# Fitting a minibinder to a bacterial PIN domain nuclease

How do you bind a surface that is both charged and greasy? Our target is a bacterial PIN domain nuclease, and the site is a largely helical patch where arginines lie among leucines, a valine and a phenylalanine. Each arginine poses the same problem in miniature, with a positive tip on a hydrocarbon stem.

Here is the target: MIYLVDTNVLLRFVDRSHPLHSPIRVAIRKLRRDGHQLQVTSQNCVEFWNVFTRPIERNGFGLTPANADRLLRLIERLFPVLPDSPAVYQEWRRLVVTFNVSGVKVHDARLVAVMKVNNISRILTLNAADFMRYVSEGIVAIEPGTVDGESI

And here is the starting minibinder, 67 residues long: GKEEINRALEEYVETFEELGDEMTDENFEELLLIFVAAITSKDEDEIYALINKFARAAARVRAEIAQ

Structure prediction before any mutation:
Amino acid sequence: MIYLVDTNVLLRFVDRSHPLHSPIRVAIRKLRRDGHQLQVTSQNCVEFWNVFTRPIERNGFGLTPANADRLLRLIERLFPVLPDSPAVYQEWRRLVVTFNVSGVKVHDARLVAVMKVNNISRILTLNAADFMRYVSEGIVAIEPGTVDGESI
Amino acid sequence: GKEEINRALEEYVETFEELGDEMTDENFEELLLIFVAAITSKDEDEIYALINKFARAAARVRAEIAQ
Repeated sequence: MIYLVDTNVLLRFVDRSHPLHSPIRVAIRKLRRDGHQLQVTSQNCVEFWNVFTRPIERNGFGLTPANADRLLRLIERLFPVLPDSPAVYQEWRRLVVTFNVSGVKVHDARLVAVMKVNNISRILTLNAADFMRYVSEGIVAIEPGTVDGESI
Repeated sequence: GKEEINRALEEYVETFEELGDEMTDENFEELLLIFVAAITSKDEDEIYALINKFARAAARVRAEIAQ
């Protein structure tokens, strides 16, 4: 089964100093061991780049674009990028109207649109509550800690 | 200095390109985390230690692949 990796998981996956790094690593290893595939969207890559090149005083990592490019190429080896599709915009428009989505929440709706277009139901995220409105669309949001409880 | 560090980081990206398809995901991940720590650090002594740690880990991975 394919799991979409949300940006907040990806950010802590590469940041060994973060307290959520370890449970995220465990969750990803378990999902791979169980035969699941982990992928990202272009939106996740754009958001990752934004955070890693943002100055440290503005809660970023202060990378140069050259180093962000090196890092992202390595990330894409571990988490292949789903193809962009013209259908995503129309699906996103349907979702934001259907669920009355406004403000910054439109970005999660766009991830759901990519999932719907690609027939992906599972998203690994630190903020599963943000996806609860999309359960009726078949979306299952999974936090890393809940993966750790399954048999190996 | 900075030039030496930049050259070392470029050589380590080349290591990923050379060995990437032959590494286990676990080995790739471990090298990646050392690399991320090096490129995000502000402490030059820490960066040199991480560069050395990467080199030792990469040598271990190369030895595993050769077997």

Every structure and outcome here is computed, with each mutation's effect inferred from a predicted complex rather than measured. Each variant is built on the best design so far, the working design, and compared with it.

## E10Y

Swapped into the starting design, E10Y leaves predicted binding about where it was. In the binder's first helix, E10 forms a salt bridge with target R70, which the tyrosine only grazes. Binder E17, F35 and I39 also lose contacts with target R73, R70 and N67, respectively. The bridge seems dispensable, but with nothing gained, we keep E10.

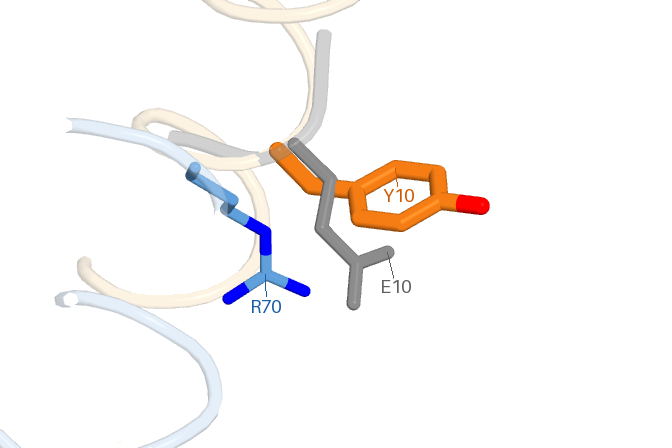
E10Y beside target R70, with the old side chain in gray, the new one in orange and the target residue in blue. Dashes in these pictures mark polar contacts in a single prediction; the discussion ignores those that don't recur across predictions.

## V36K

Now a mutation in the binder's second helix, V36K, and the prediction is essentially no change. Valine rests against target V14. Lysine keeps that contact, reaches target F52, F61 and L71, and pairs with D15. Meanwhile, binder K42 leaves target I56, and binder K53 no longer sits near the like-charged target R16. A longer list of contacts, then, need not mean a better design.

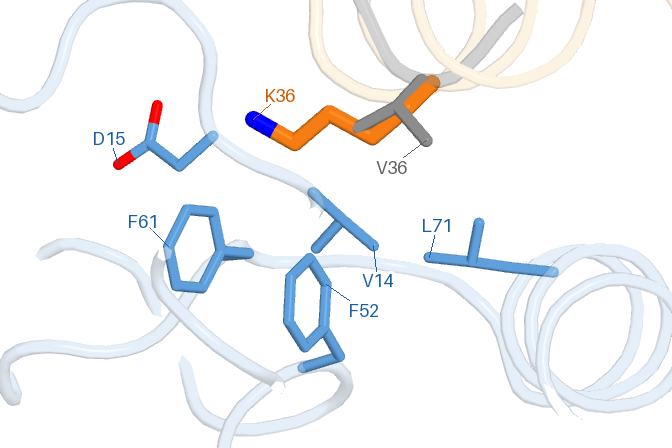
V36K with target V14, D15, F52, F61 and L71.

## E17Q

Carrying E17Q, the binder is predicted to be about level with the working design. Without its charge, this first-helix residue goes from a salt bridge with target R73 to a glancing touch. Binder D21 also loses its bridge to target R77, while binder E29 gains one to target R32, which may compensate.

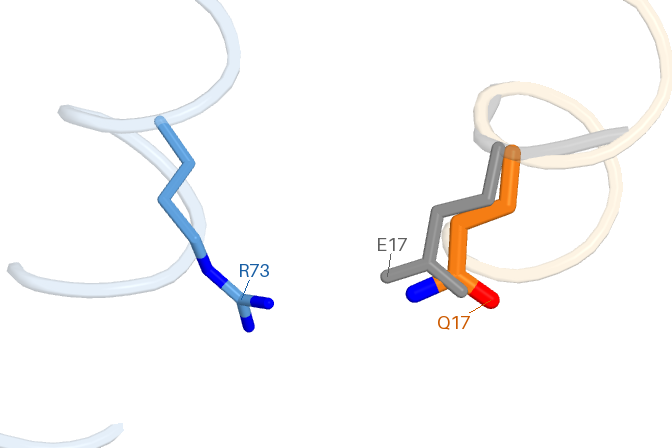
E17Q beside target R73.

## K42M

Introduced into the working design, K42M produces a loss in predicted binding. The lysine sits in a binder loop and leans on target I56, whereas methionine finds no steady partner. Binder D21 also parts from target R77, and binder I39 from target N67, so the cost may be spread across the interface. We keep the lysine.

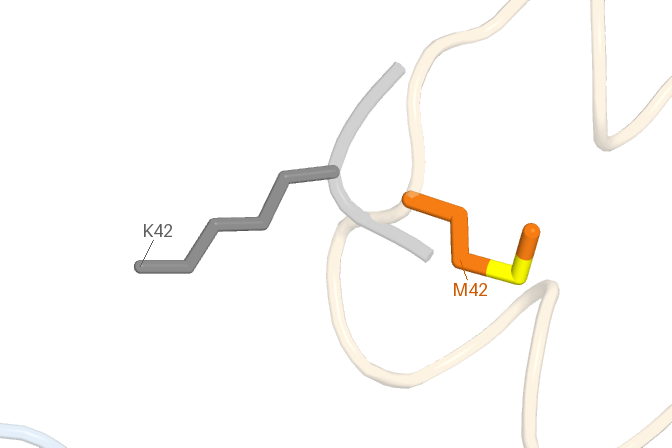
K42M, with the old binder laid onto the new pose.

## V36Y

When V36Y goes into the working design, modelled binding holds steady. Tyrosine retains valine's contact with target V14 and adds D15, F52 and L71. Again, binder K42 and K53 move away from target I56 and R16. This position apparently has room for larger side chains but rewards neither of those tried, so valine stays.

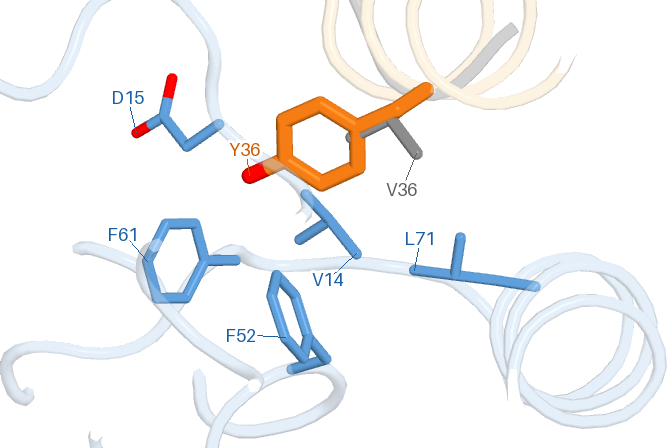
V36Y with target V14, D15, F52, F61 and L71.

## D25Y

Swap in D25Y and we get a stronger predicted binder. The aspartate, in the second helix, makes a salt bridge with target R32. Tyrosine instead lies against target R29, R32 and L78. A broad ring can cover both arginine stems and leucine, which is plausibly worth more here than the charge pair. D25Y joins the working design.

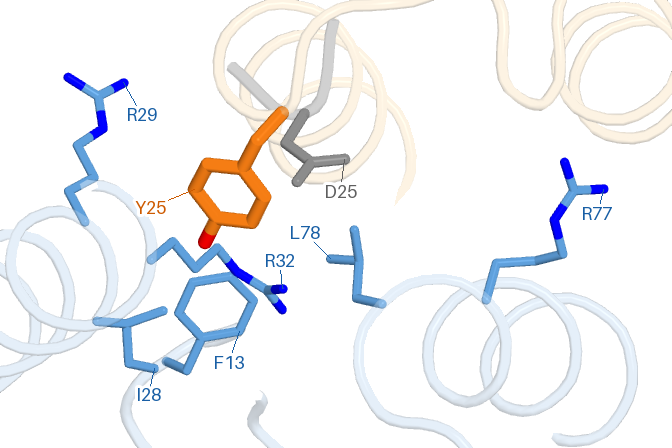
D25Y with target F13, I28, R29, R32, R77 and L78.

## I39F

Placed in this new working design, I39F severely impairs predicted binding. From the second helix, isoleucine fits against target L63, N67 and L71. Phenylalanine loses L71, which binder V36 picks up, and binder F35 comes off target R70. Both side chains are hydrophobic, so shape is the likely trouble.

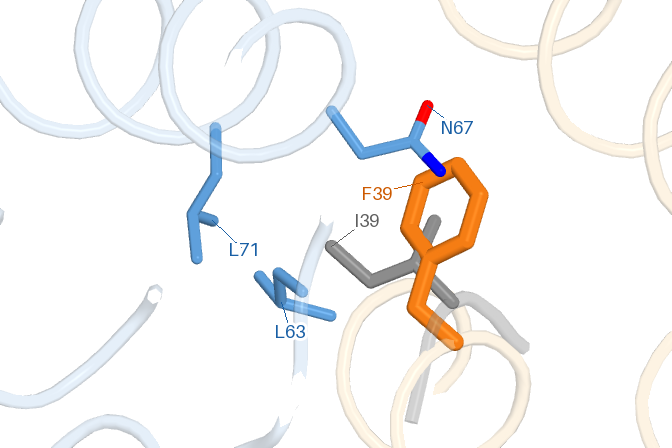
I39F with target L63, N67 and L71.

## E10R

We reverse a charge with E10R, and the computed outcome is little changed. The salt bridge to target R70 dwindles to a faint contact, while binder F16 gains a backbone hydrogen bond to target R77. With glutamate, tyrosine and arginine all faring alike, position 10 seems to carry little weight. E10 remains.

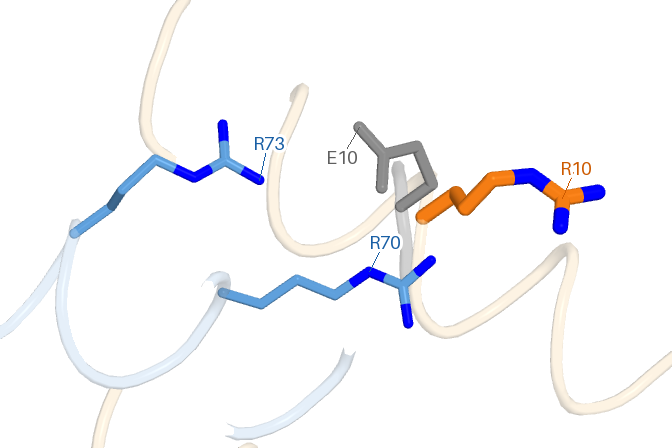
E10R beside target R70 and R73.

## E29D

With E29D, the binder falls behind the working design in predicted binding. This second-helix glutamate touches target F13 and R25 and forms salt bridges with R25 and R29. Aspartate holds only F13, and a new contact between binder L9 and target R70 does not make up the difference. The charge is the same, but a side chain one carbon shorter probably cannot deliver it.

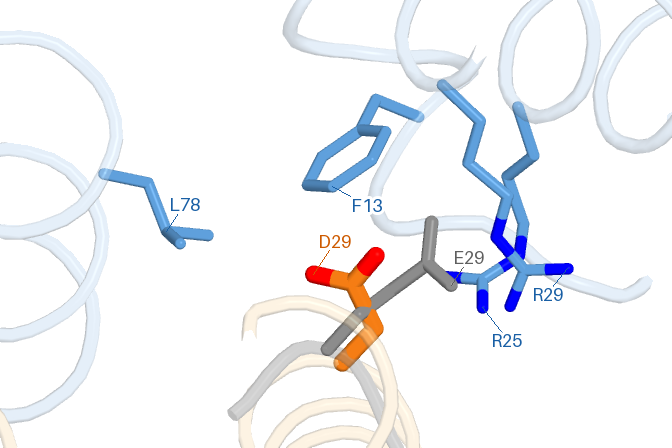
E29D with target F13, R25, R29 and L78.

## F35Q

F35Q produces a large loss in modelled binding. The phenylalanine, also on the second helix, lies against target R70 and L74, and glutamine scarcely reaches either, although binder V36 gains target L71. A polar amide is presumably a poor substitute for a ring covering this much hydrocarbon.

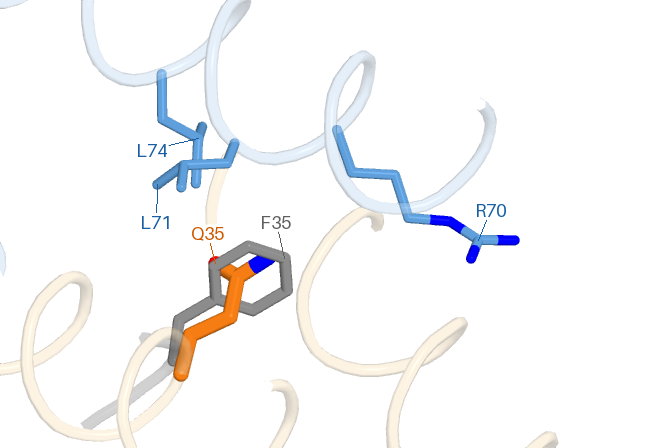
F35Q with target R70, L71 and L74.

## Y25A

When Y25A enters the working design, predicted binding declines. Tyrosine's contacts with target R29, R32 and L78 shrink to a light touch on R32. This suggests that D25Y helps through what the tyrosine adds, beyond simply removing the aspartate. The tyrosine stays.

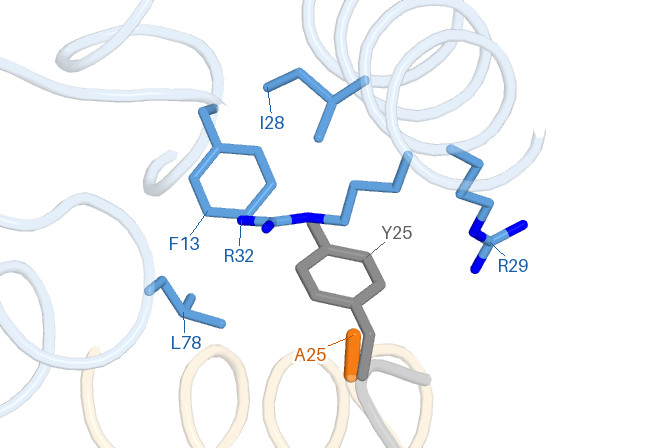
Y25A with target F13, I28, R29, R32 and L78.

## E29Q

Put in E29Q and the binder is expected to end up weaker. Glutamine still touches target F13 and R25, and hydrogen bonds to R25, but the salt bridges to R25 and R29 are gone. Nearby, binder Y25 gains target F13 and I28, and binder L33 loses target R25. Aspartate has the charge and glutamine the length, and this position appears to need both.

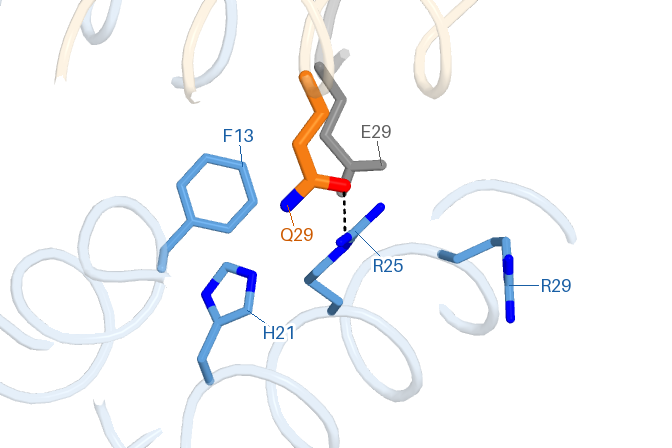
E29Q with target F13, H21, R25 and R29.

## L32S

Substituted into the working design, L32S sharply reduces predicted binding. Serine still touches target L74, as leucine does, but its second-helix neighbors suffer: binder Y25 loses target L78, and binder L33 loses target V14 and R16. New contacts from binder V13 and F16 to target R73 and R77 do not rescue it. Leucine's nonpolar bulk may seat this whole stretch of helix.

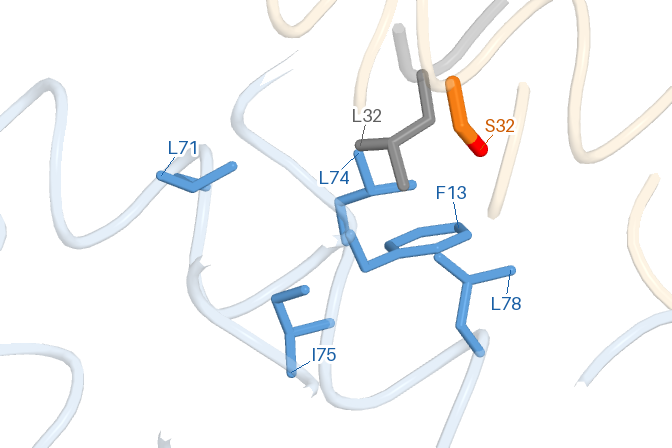
L32S with target F13, L71, L74, I75 and L78.

## Y12M

We change the first helix with Y12M, and the predicted outcome is an improvement. Neither tyrosine nor methionine makes steady contact with the target, and the only addition is binder E10 settling against target R70. The contacts do not really explain this result. Y12M is carried forward alongside D25Y.

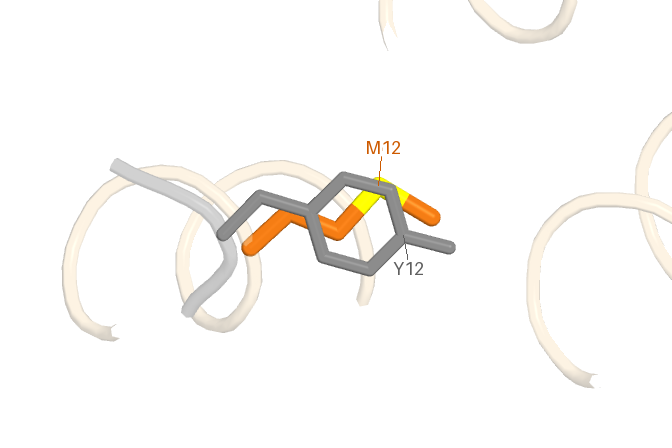
Y12M in the binder, with no target residue close enough to be drawn.

## I39Q

Carrying I39Q, the binder is predicted to bind less well than the working design. Glutamine keeps target L63 and N67 but loses L71, just as phenylalanine does. Target R70 also loses its contacts with binder N6, E10 and F35. With both an aromatic and a polar replacement falling short, isoleucine's compact, branched hydrocarbon looks like the better fit.

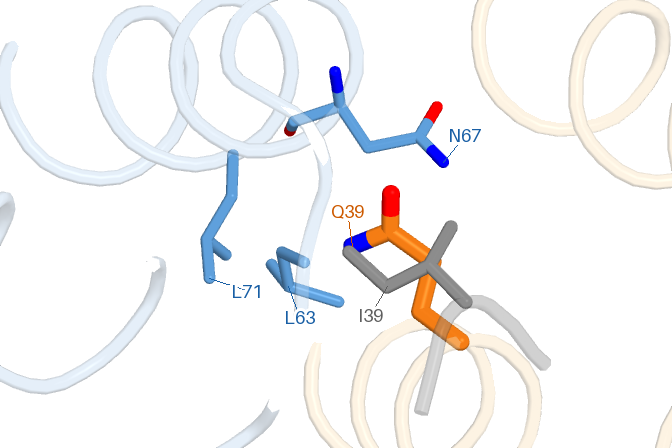
I39Q with target L63, N67 and L71.

## L9F

Introducing L9F produces no net change in computed binding. From the first helix, leucine only brushes target N67 and R70, while phenylalanine makes fuller contact with both. That extra surface brings no clear benefit, so we keep leucine.

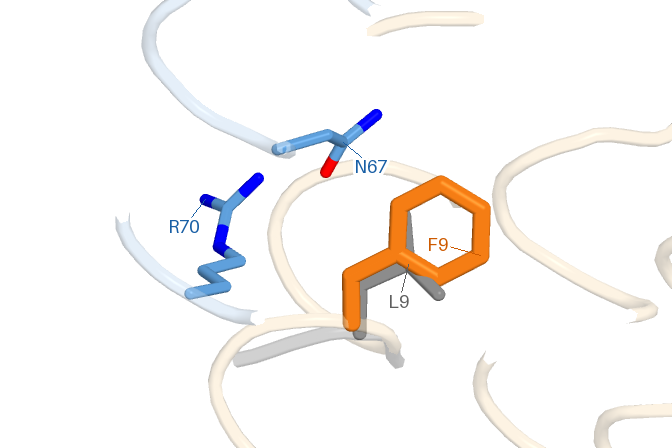
L9F beside target N67 and R70.

## N6E

When N6E is introduced, predicted binding stays about the same. Early in the first helix, asparagine's hydrogen bond to target R70 becomes a salt bridge. One polar interaction may simply be standing in for another, and the mutation is not retained.

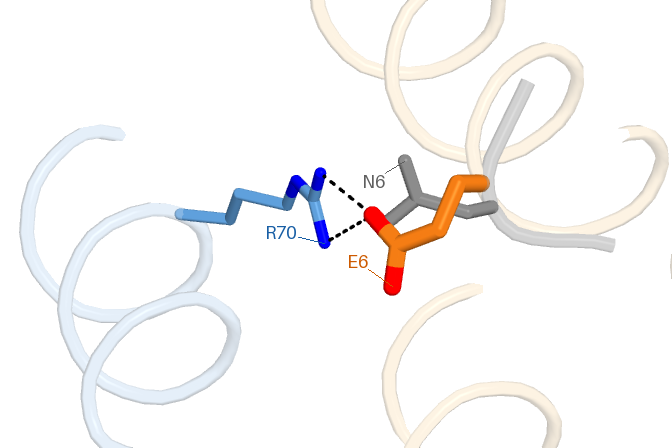
N6E beside target R70.

## L33D

Swap in L33D and the binder comes out stronger in the prediction. Leucine, on the second helix, touches target V14, R16, H21 and R25. Aspartate keeps R16 and forms a salt bridge with R25, so an acid plausibly suits this positive corner better.

The rest of the interface shifts too. Binder E10 gains a bridge to target R73, and binder Y25 and E29 settle against target R29 and R25, respectively. Binder N6 loses a hydrogen bond to target R70, and binder E17 and D21 lose their bridges to target R73 and R77. We keep L33D.

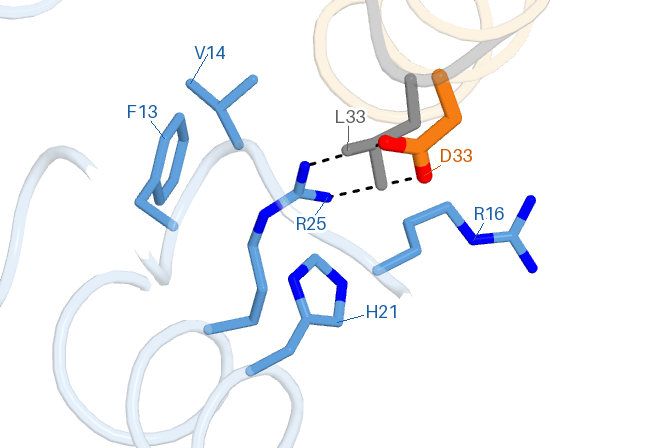
L33D with target F13, V14, R16, H21 and R25.

## Y12M+D25Y+L33D

The best design overall carries Y12M+D25Y+L33D. Its predicted binding is far better than that of the start, and its interface is modelled with confidence.

Here is its sequence: GKEEINRALEEMVETFEELGDEMTYENFEELLDIFVAAITSKDEDEIYALINKFARAAARVRAEIAQ

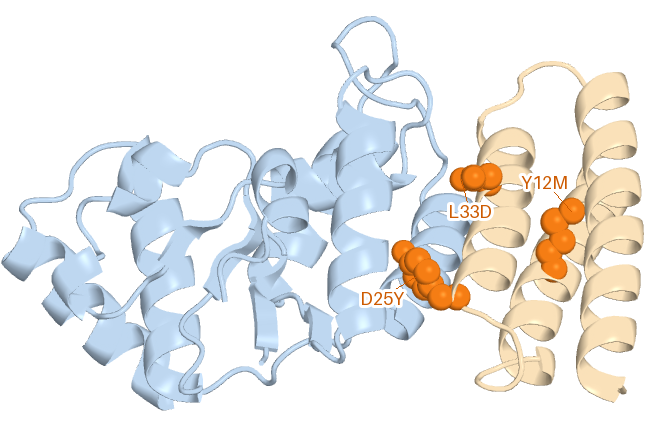
The final complex, with the target in pale blue, the binder in pale orange and the side chains of Y12M+D25Y+L33D as orange spheres.

So what does this target want? The predictions favor a hydrophobic face on the binder's second helix: leucine at 32 against target F13 and L74, phenylalanine at 35 against target R70, L71 and L74, and isoleucine at 39 against target L63, N67 and L71. A tyrosine at 25 extends that face over target F13, R29, R32 and L78. Binder V13, F16 and F28 also meet target L74, though no variant tests them.

Beside that face, the predictions favor well-placed acids: glutamate at 29, long enough to reach target R25 and R29, and aspartate at 33, pairing with target R25. They also prefer methionine to tyrosine at binder position 12, and lysine to methionine at 42, although neither position contacts the target steadily in the final complex.

Binder positions 6, 9, 10, 17 and 36 tolerate the mutations tried, without benefit. The changes to avoid, by these predictions, are shortening or neutralizing binder E29, trimming Y25 to alanine and putting glutamine at 39. Costliest of all are serine at 32, glutamine at 35 and a bulky phenylalanine at 39.